Designing a minibinder against corrinoid adenosyltransferase

Our target is a bacterial corrinoid adenosyltransferase. The site we are looking at combines a stretch of loop with neighbouring helices that carry both hydrophobic and charged side chains.

Here is the target sequence: MKIYTKTGDGGETGLFGGRRVSKNSVRIEAYGTVDELNASIGLANSAVTDARLRSMLMTIQHTLFVLGSDLATPLETKNVHLRRISETDVKALELQIDTLEAELEPLRNFILPGGTEASSRLHVCRTICRRAERCIVQLDGTEDINTFDIHYINRLSDFLFVLARYANHAAGQPDIDWQQE

And here is our starting binder, 72 residues long: MTARQLLNVFLAAERAGEFNMEGHLEALEDNGYGDLAADFRRRHPQAEDDLHQSRMIFLNAVEEAAEEEERQ

The two are predicted to dock like this:
Amino acid sequence: MKIYTKTGDGGETGLFGGRRVSKNSVRIEAYGTVDELNASIGLANSAVTDARLRSMLMTIQHTLFVLGSDLATPLETKNVHLRRISETDVKALELQIDTLEAELEPLRNFILPGGTEASSRLHVCRTICRRAERCIVQLDGTEDINTFDIHYINRLSDFLFVLARYANHAAGQPDIDWQQE
Amino acid sequence: MTARQLLNVFLAAERAGEFNMEGHLEALEDNGYGDLAADFRRRHPQAEDDLHQSRMIFLNAVEEAAEEEERQ
């Protein structure tokens, strides 16, 4: 009686005795963290009442499904009909950032993340987005990936900051300045 | 270079995704704006230099300096 043969031991480390697929793989961490980000945006959107802001957040969530699928699918994969993140997706973020920043007071001081519940939750999204970026950059260090994935997630963290400010603005809640002693 | 000329260079870098906080601070120092650079370094949190708010606060400070020069 034989128990099956464990495969994958040839290219793996001996640290775990020929173990199999690790859920900590760099690729899984990248798209898994994008999934976490998407969920956090959905949570933030539940606190948003401004129709324009809700629409922007919904669009981000749809694009994050594209990003997740893009990251999950190696570039060399054949015969896959897959939308990948494009320069157009990045430029759309940039245009929306410019549009919203034109409606905000110029930043003169650092601000504390917070204010309205929507703004507070969007700042949480921003920090998760920055962690997702680190995971994606790490994946890029081990495999060739779509460079627009990196551009998109980087710009998205900027957009989430602006969205958090706008959420306060739309509610008439001033941002809270960070005060040095 | 004047504060306005430096601002235009820094804005172009921001749009190109090539913003470099330390390099920009050095450019201020090299062009006679060392007091502005030192003031920014003193007020800047230990947080990451490439944060959106860090870049925007820096650019707005340079713009204020440019506007002040242009009024004189």
């Amino acid at each position: 009686m034989k128990i099956y043969t464990k495969t994958g031991d040839g290219g793996e480390t001996g640290l775990f005795g020929g173990r199999r697929v690790s859920k900590n793989s760099v690729r899984i961490e990248a798209y898994g963290t994008v999934d976490e980000l998407n969920a956090s945006i959905g949570l933030a959107n539940s606190a948003v009442t401004d129709a324009r802001l809700r629409s922007m957040l919904m669009t981000i969530q749809h694009t994050l499904f594209v990003l997740g699928s893009d990251l999950a699918t190696p570039l060399e994969t054949k015969n896959v009909h897959l939308r990948r993140i494009s320069e157009t997706d990045v430029k759309a973020l940039e245009l929306q950032i410019d549009t919203l920043e034109a409606e905000l007071e110029p930043l003169r001081n650092f601000i504390l993340p917070g204010g309205t519940e929507a703004s507070s939750r969007l700042h949480v999204c921003r920090t998760i987005c920055r962690r997702a970026e680190r995971c994606i950059v790490q994946l890029d260090g081990t495999e060739d990936i779509n460079t627009f994935d990196i551009h998109y997630i980087n710009r998205l963290s900027d957009f989430l900051f602006v969205l958090a400010r706008y959420a306060n603005h739309a509610a008439g809640q001033p941002d809270i300045d960070w005060q040095q002693e | 270079m004047t504060a306005r000329q430096l601002l235009n260079v820094f804005l172009a870098a921001e749009r190109a995704g090539e913003f470099n906080m330390e390099g920009h601070l050095e450019a201020l120092e090299d062009n006679g704006y060392g007091d502005l650079a030192a003031d920014f370094r003193r007020r800047h949190p230990q947080a990451e230099d490439d944060l959106h708010q860090s870049r925007m606060i820096f650019l707005n400070a340079v713009e204020e300096a440019a506007e002040e020069e242009e009024r004189q």

The target's loop runs from Pro106 to Ile111, and its helices present Phe161 and Val162 among charged residues such as Glu101, Arg130 and Asp158. Every residue we meet numbered above 72 is the target's; the rest are the binder's. All structures and effects on binding here are computed by a model, not measured. We compare each mutant with the baseline, the best design up to that point.

1. Consider E63R+E64D, in the binder's fourth helix. Relative to the baseline, predicted affinity is raised. Position 63 makes no lasting contact with the target before or after. Asp64 keeps the salt bridge that Glu64 makes to the target's Arg108, though the shorter side chain no longer lies against it. The contacts don't explain the gain, and we can't credit either mutation alone. Both are carried forward.

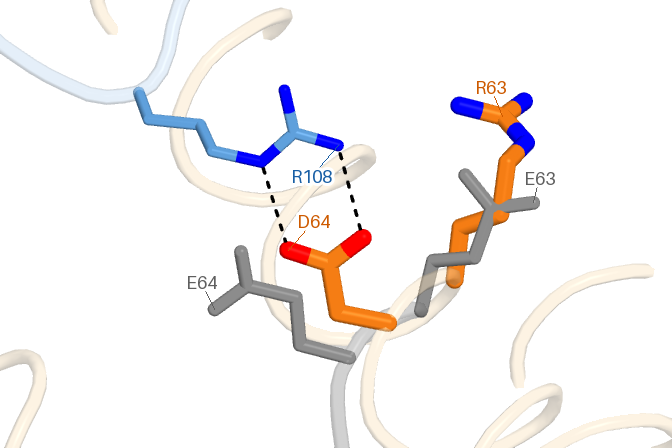
E64D and E63R are shown with Arg108, old side chains in gray, new ones in orange and the target residue in blue. These views use one predicted model apiece and draw its polar contacts as dashes; only those that persist from model to model count as bonds in the text.

2. The H52N mutant is predicted to keep its affinity. In the fourth helix, His52 hydrogen-bonds to the target's Glu101 and rests against Asp158, Phe161 and Val162. Asn52 stays against Phe161 but bonds to Arg126, Ser157 and Asp158, while the binder's Met56 gains packing. One set of contacts seems to pay for the other, and the baseline stands.

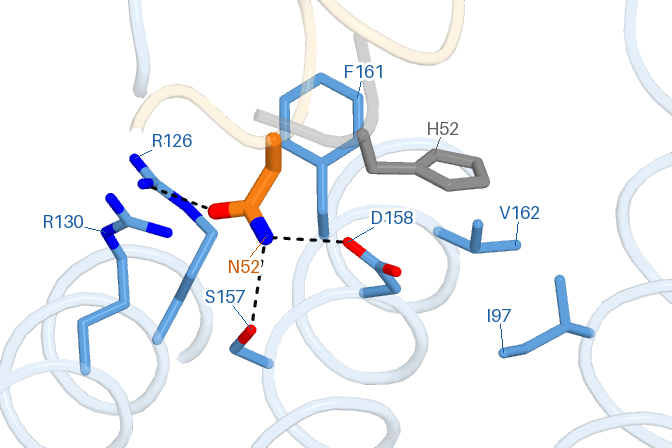
H52N is shown among target residues including Arg126, Ser157, Asp158 and Phe161.

3. The model says H52Y strengthens the interface. Tyr52 keeps histidine's partners, bonding to Glu101 and lying against Asp158, Phe161 and Val162. Elsewhere, the binder's Asp50 gains a salt bridge to Arg130, and Asn60 meets Pro106. The larger ring plausibly fills this partly hydrophobic patch better while still offering a hydrogen bond. Tyr52 joins the baseline.

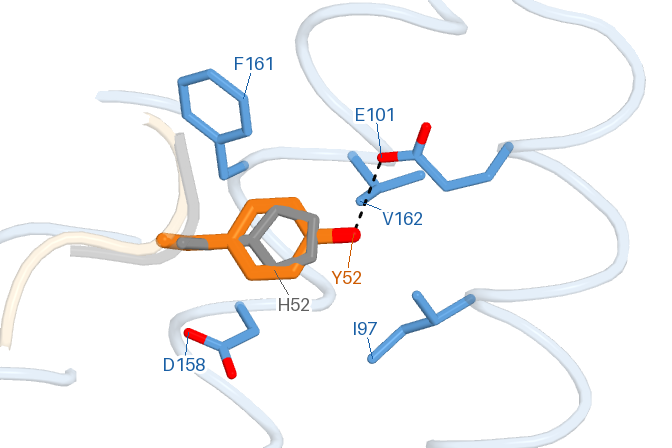
H52Y is shown with the target's Ile97, Glu101, Asp158, Phe161 and Val162.

4. With L51D in place, the binder is expected to match the baseline. Leu51, in the loop before the fourth helix, only grazes the target's Arg130, and Asp51 only grazes Phe110. So marginal a position probably has little to lose from a change in chemistry. We keep leucine.

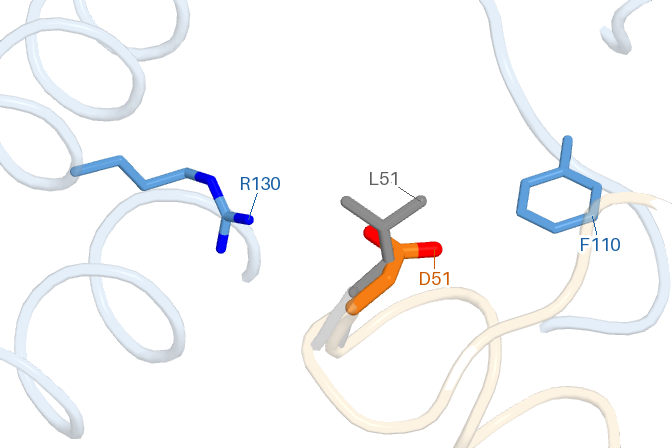
L51D is shown with the target's Phe110 and Arg130.

5. Now consider R55V, in the fourth helix. Predicted affinity falls below the baseline. Arg55 forms a salt bridge with the target's Asp158, despite lying near the positive Arg155. Valine, short and uncharged, holds on to neither, and the binder's Asn60 also leaves Pro106. The bridge is apparently worth more than any repulsion costs, so arginine stays.

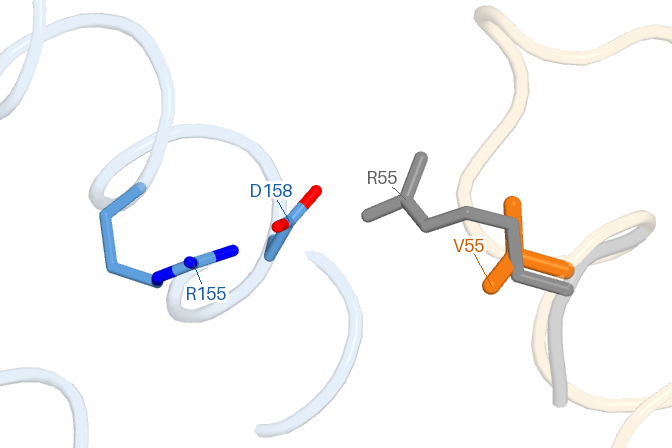
R55V is shown with the target's Arg155 and Asp158.

6. The E14Q+D50N+R55M mutant loses predicted affinity. In the first helix, Gln14 gives up Glu14's salt bridge and backbone hydrogen bond to the target's Arg155. In the loop, Asn50 keeps a backbone hydrogen bond to Arg130 but not the salt bridge, and Met55 lets go of Asp158. Lost charge pairing is the likely cause, though we can't apportion it.

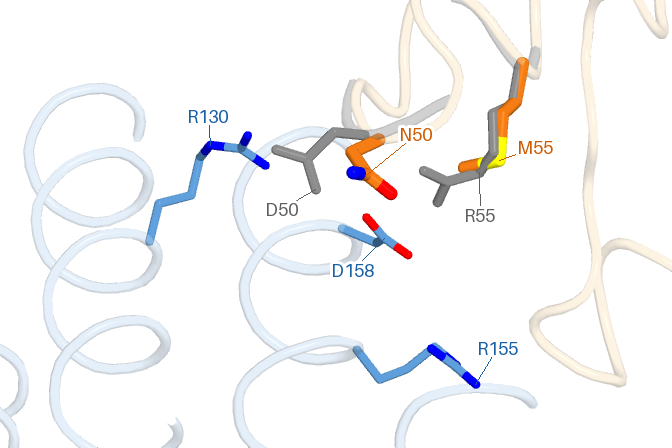
D50N and R55M are shown with the target's Arg130, Arg155 and Asp158.

7. The model says Q53V+S54N, in the fourth helix, greatly weakens the interface. Gln53 lies against the target's Leu107, Phe110 and Phe161 and hydrogen-bonds to the backbone of Ile111. Valine retains only the phenylalanine contacts. Asn54 settles against Phe110, but the binder's Gln46 leaves Phe110 and Trp178, and Asp50 loses its backbone bond to Arg130. Glutamine's reach and amide may be what is missed, although two mutations arrive together.

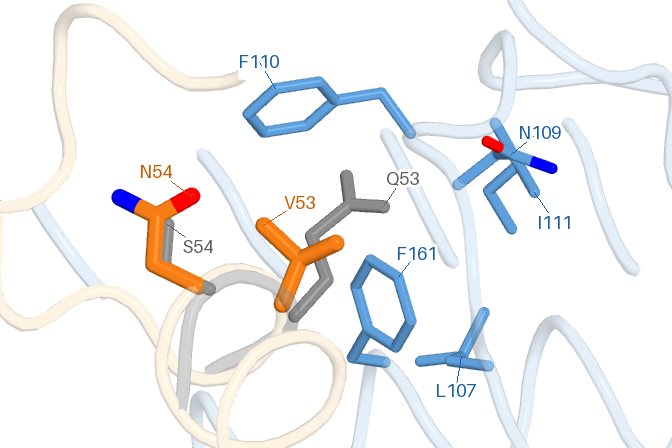
Q53V and S54N are shown with target residues including Leu107, Phe110, Ile111 and Phe161.

8. With A47F+R55K+N60M in place, the binder is predicted to underperform the baseline. Phe47, in the loop, loses alanine's light touch on the target's Phe110. Lys55 stays positive but only brushes Asp158. Met60 lies against Pro106 and Arg108, without asparagine's hydrogen bond to the Leu107 backbone. Binder residues 43 to 45 gain contacts as Gln46 loses its own. Perhaps the new contacts cannot make up for the lost salt bridge and hydrogen bond.

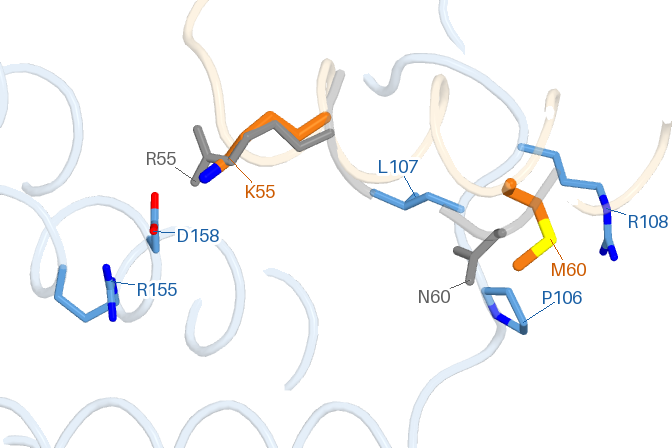
N60M and R55K are shown with the target's Pro106, Leu107, Arg108, Arg155 and Asp158.

9. Take Y52F+R55D+D64S, all in the fourth helix. Computed affinity is sharply lowered. Phe52 preserves the ring's packing but has no hydroxyl for the target's Glu101. Asp55 cannot pair with Asp158, Ser64 gives up the bridge to Arg108, and the binder's Asp50 loses its bridge to Arg130. Hydrophobic contact alone seems insufficient here.

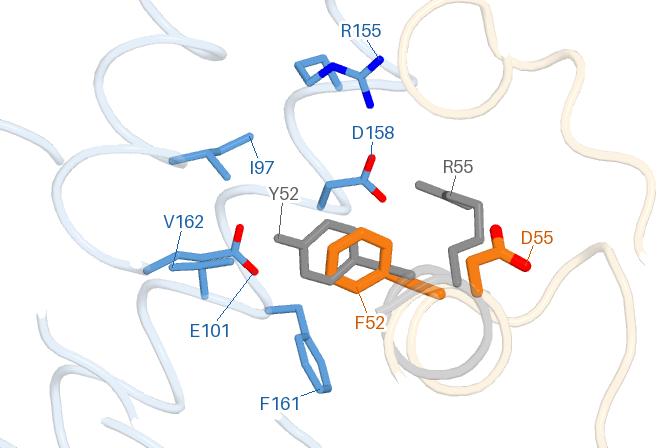
Y52F and R55D are shown with target residues including Glu101, Arg155, Asp158 and Phe161.

10. The M21I+E29D+H44F mutant gains predicted affinity. Positions 21 and 29, in the second helix, have no stable hold on the target either way. In the loop, His44 skims the target's Arg108, Asn109 and Phe110, whereas Phe44 sits against Phe110. The binder's Asn60 slips off Pro106. Contact between aromatic rings is an attractive explanation, but no mutant isolates it. All three mutations enter the baseline.

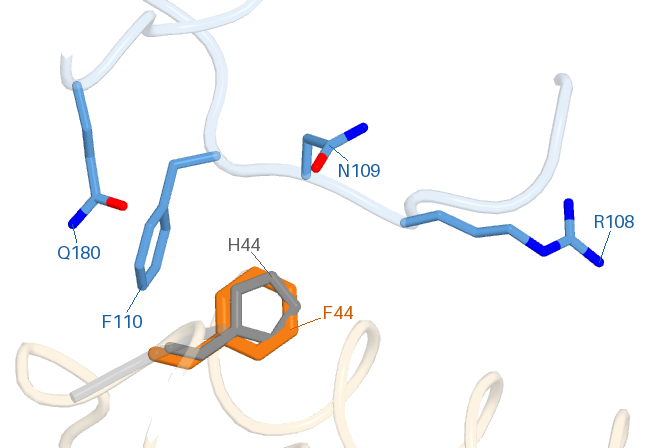
H44F is shown with the target's Arg108, Asn109, Phe110 and Gln180.

11. The model says M56R leaves the interface about as strong as before. Met56, in the fourth helix, lightly touches the target's Glu101 and Leu107. Arginine leans more fully on Leu107 but forms no bridge to Glu101, and the binder's Glu14 loses its bridge to Arg155. Some close approaches between like charges also disappear, so the changes may cancel. We keep methionine.

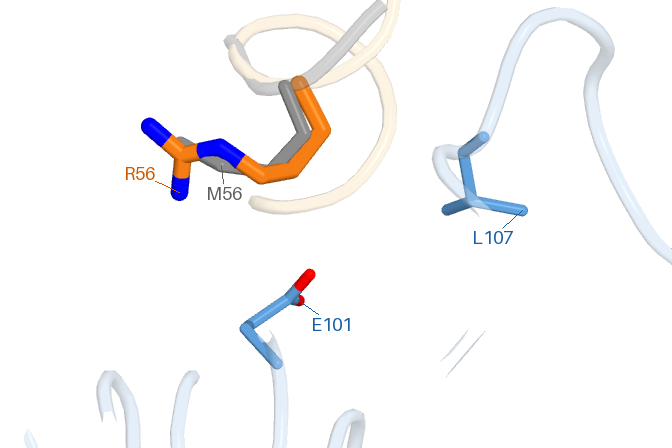
M56R is shown with the target's Glu101 and Leu107.

12. With R43L+Y52H+Q53V in place, the binder is predicted to fall far below the baseline. Position 43, in the third helix, makes only glancing contact either way. His52 still bonds to the target's Glu101 but lacks the contact Tyr52 now makes with Ile97, and Val53 again loses the Ile111 backbone bond. This fits both the earlier preference for tyrosine and our suspicion that Gln53 matters.

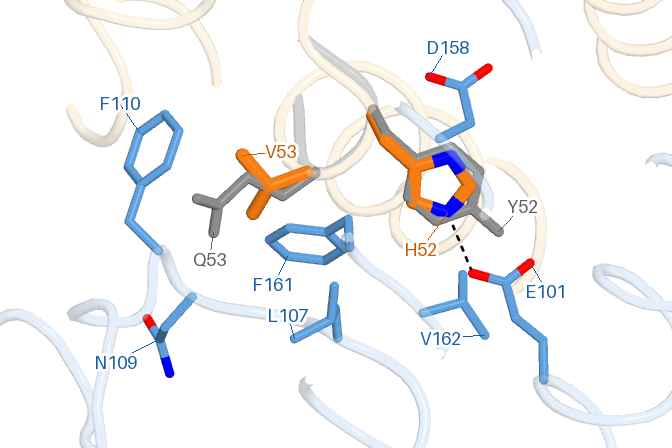
Y52H and Q53V are shown with target residues including Glu101, Phe110, Asp158 and Phe161.

13. Consider D50L+D64A. Relative to the baseline, modelled affinity drops steeply. Leu50 retains the backbone hydrogen bond to the target's Arg130 but cannot form the salt bridge, and Ala64 scarcely reaches Arg108. The binder's Glu14 also loses its bridge, while Arg43 gains a backbone bond to Gln180. These target arginines appear to want acidic partners.

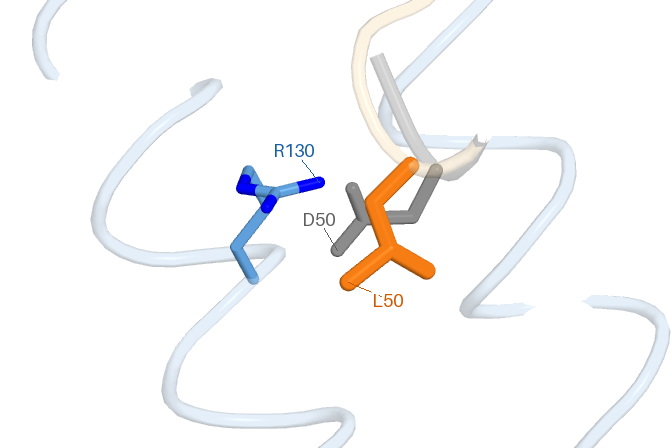
D50L is shown with the target's Arg130.

14. The R15H+L51D+Y52R mutant is expected to lose affinity. His15, in the first helix, drops arginine's salt bridge to the target's Asp98, and neighbouring Glu14 loses its bridge too. Arg52 pairs with Glu101 and Asp158 but leaves Ile97. Since L51D alone is neutral on an earlier baseline, the cost probably lies at 15, 52 or both, despite the new bridges.

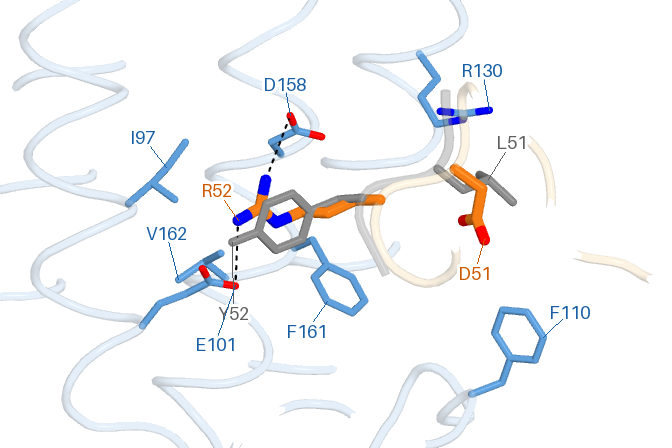
Y52R and L51D are shown with target residues including Ile97, Glu101, Arg130 and Asp158.

15. The model says N20D+L51D+R63E leaves binding strength about the same. Loop position 20 and helical position 63 have no persistent target partner before or after, and Asp51 again just skims the target's Phe110. The binder's Glu14 loses its bridge to Arg155, suggesting that this pairing is dispensable. The baseline is unchanged.

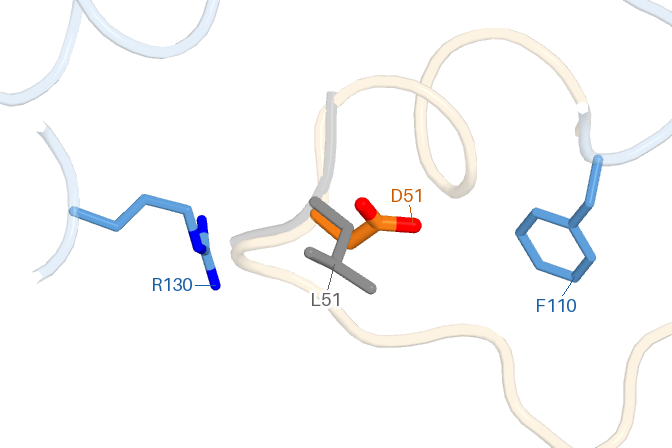
L51D is shown beside the target's Phe110 and Arg130.

16. With E14A+R15V+S54A in place, the binder underperforms the baseline in the prediction. Ala14 and Val15 abandon the first helix's links to the target's Arg155 and Asp98, while Ala54 sits more snugly on Phe110 than serine does. Removing the charged pair probably outweighs that added packing.

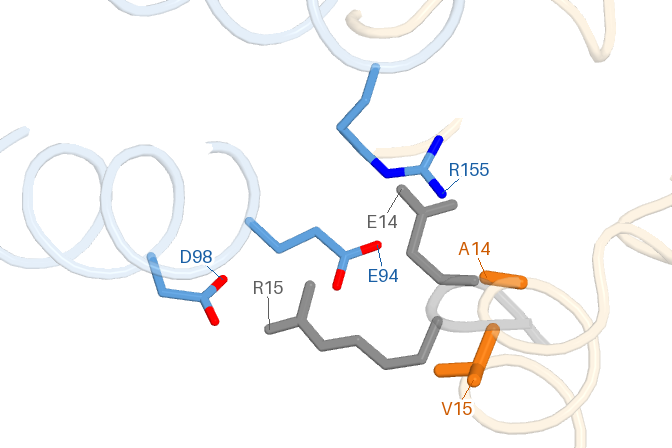
E14A and R15V are shown with the target's Glu94, Asp98 and Arg155.

17. Take E14G+L51E+I57Q. Predicted affinity is greatly lowered. Gly14 loses the target's Arg155 and may loosen its own helix, while Glu51 remains at the fringe of Arg130. In the fourth helix, Gln57 keeps isoleucine's contacts from Leu107 to Phe110 and adds a hydrogen bond to the Asn109 backbone. Burying a polar amide there may be costly, but the contacts alone don't explain so large a drop.

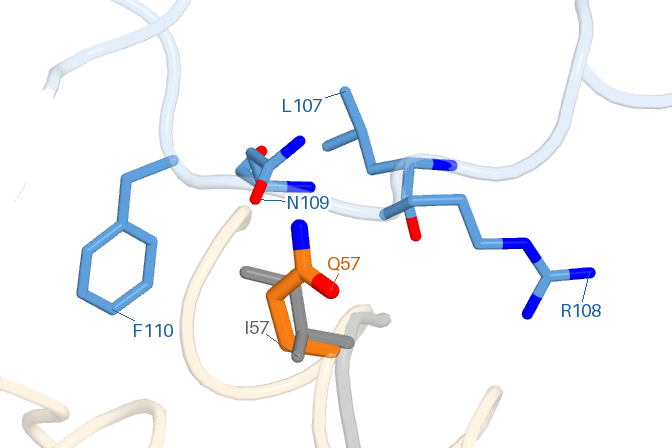
I57Q is shown with the target's Leu107, Arg108, Asn109 and Phe110.

Our best design, then, is mutant 10, which carries M21I+E29D+H44F+H52Y+E63R+E64D. It is predicted to bind far better than the start, and the model is confident of its interface.

Here is its sequence: MTARQLLNVFLAAERAGEFNIEGHLEALDDNGYGDLAADFRRRFPQAEDDLYQSRMIFLNAVRDAAEEEERQ

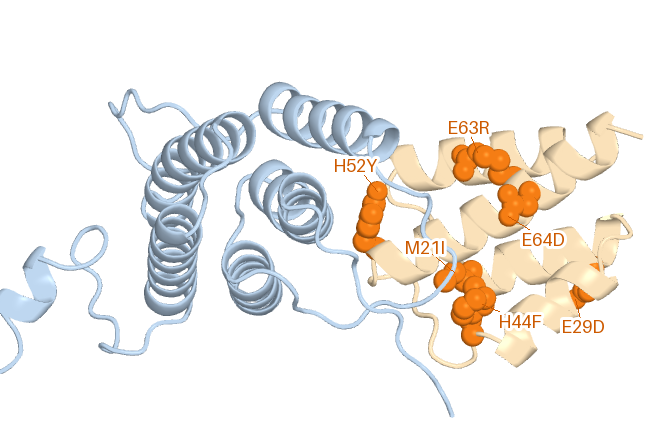
The whole final complex is shown with the target in pale blue, the binder in pale orange and side chains that differ from the start as orange spheres.

So what does this target want? At binder position 52, the predictions favor tyrosine, whose ring covers the target's Ile97, Phe161 and Val162 and whose hydroxyl can reach Glu101. At 55, they favor arginine, paired with Asp158. Single mutations support both choices.

The remaining preferences come from combined mutations and are less certain. Along the target's loop, the predictions favor hydrophobic Phe44 and Ile57 against Phe110, with the amides of Gln53 and Asn60 bonding to the backbone. Around these, they favor complementary charges: acids at 50 and 64 for Arg130 and Arg108, and arginine at 15 for Asp98. Positions 51, 56 and 63 look more forgiving. What they disfavor is stripping away those charge pairs, or replacing a side chain that makes a specific polar bond with one that can only pack.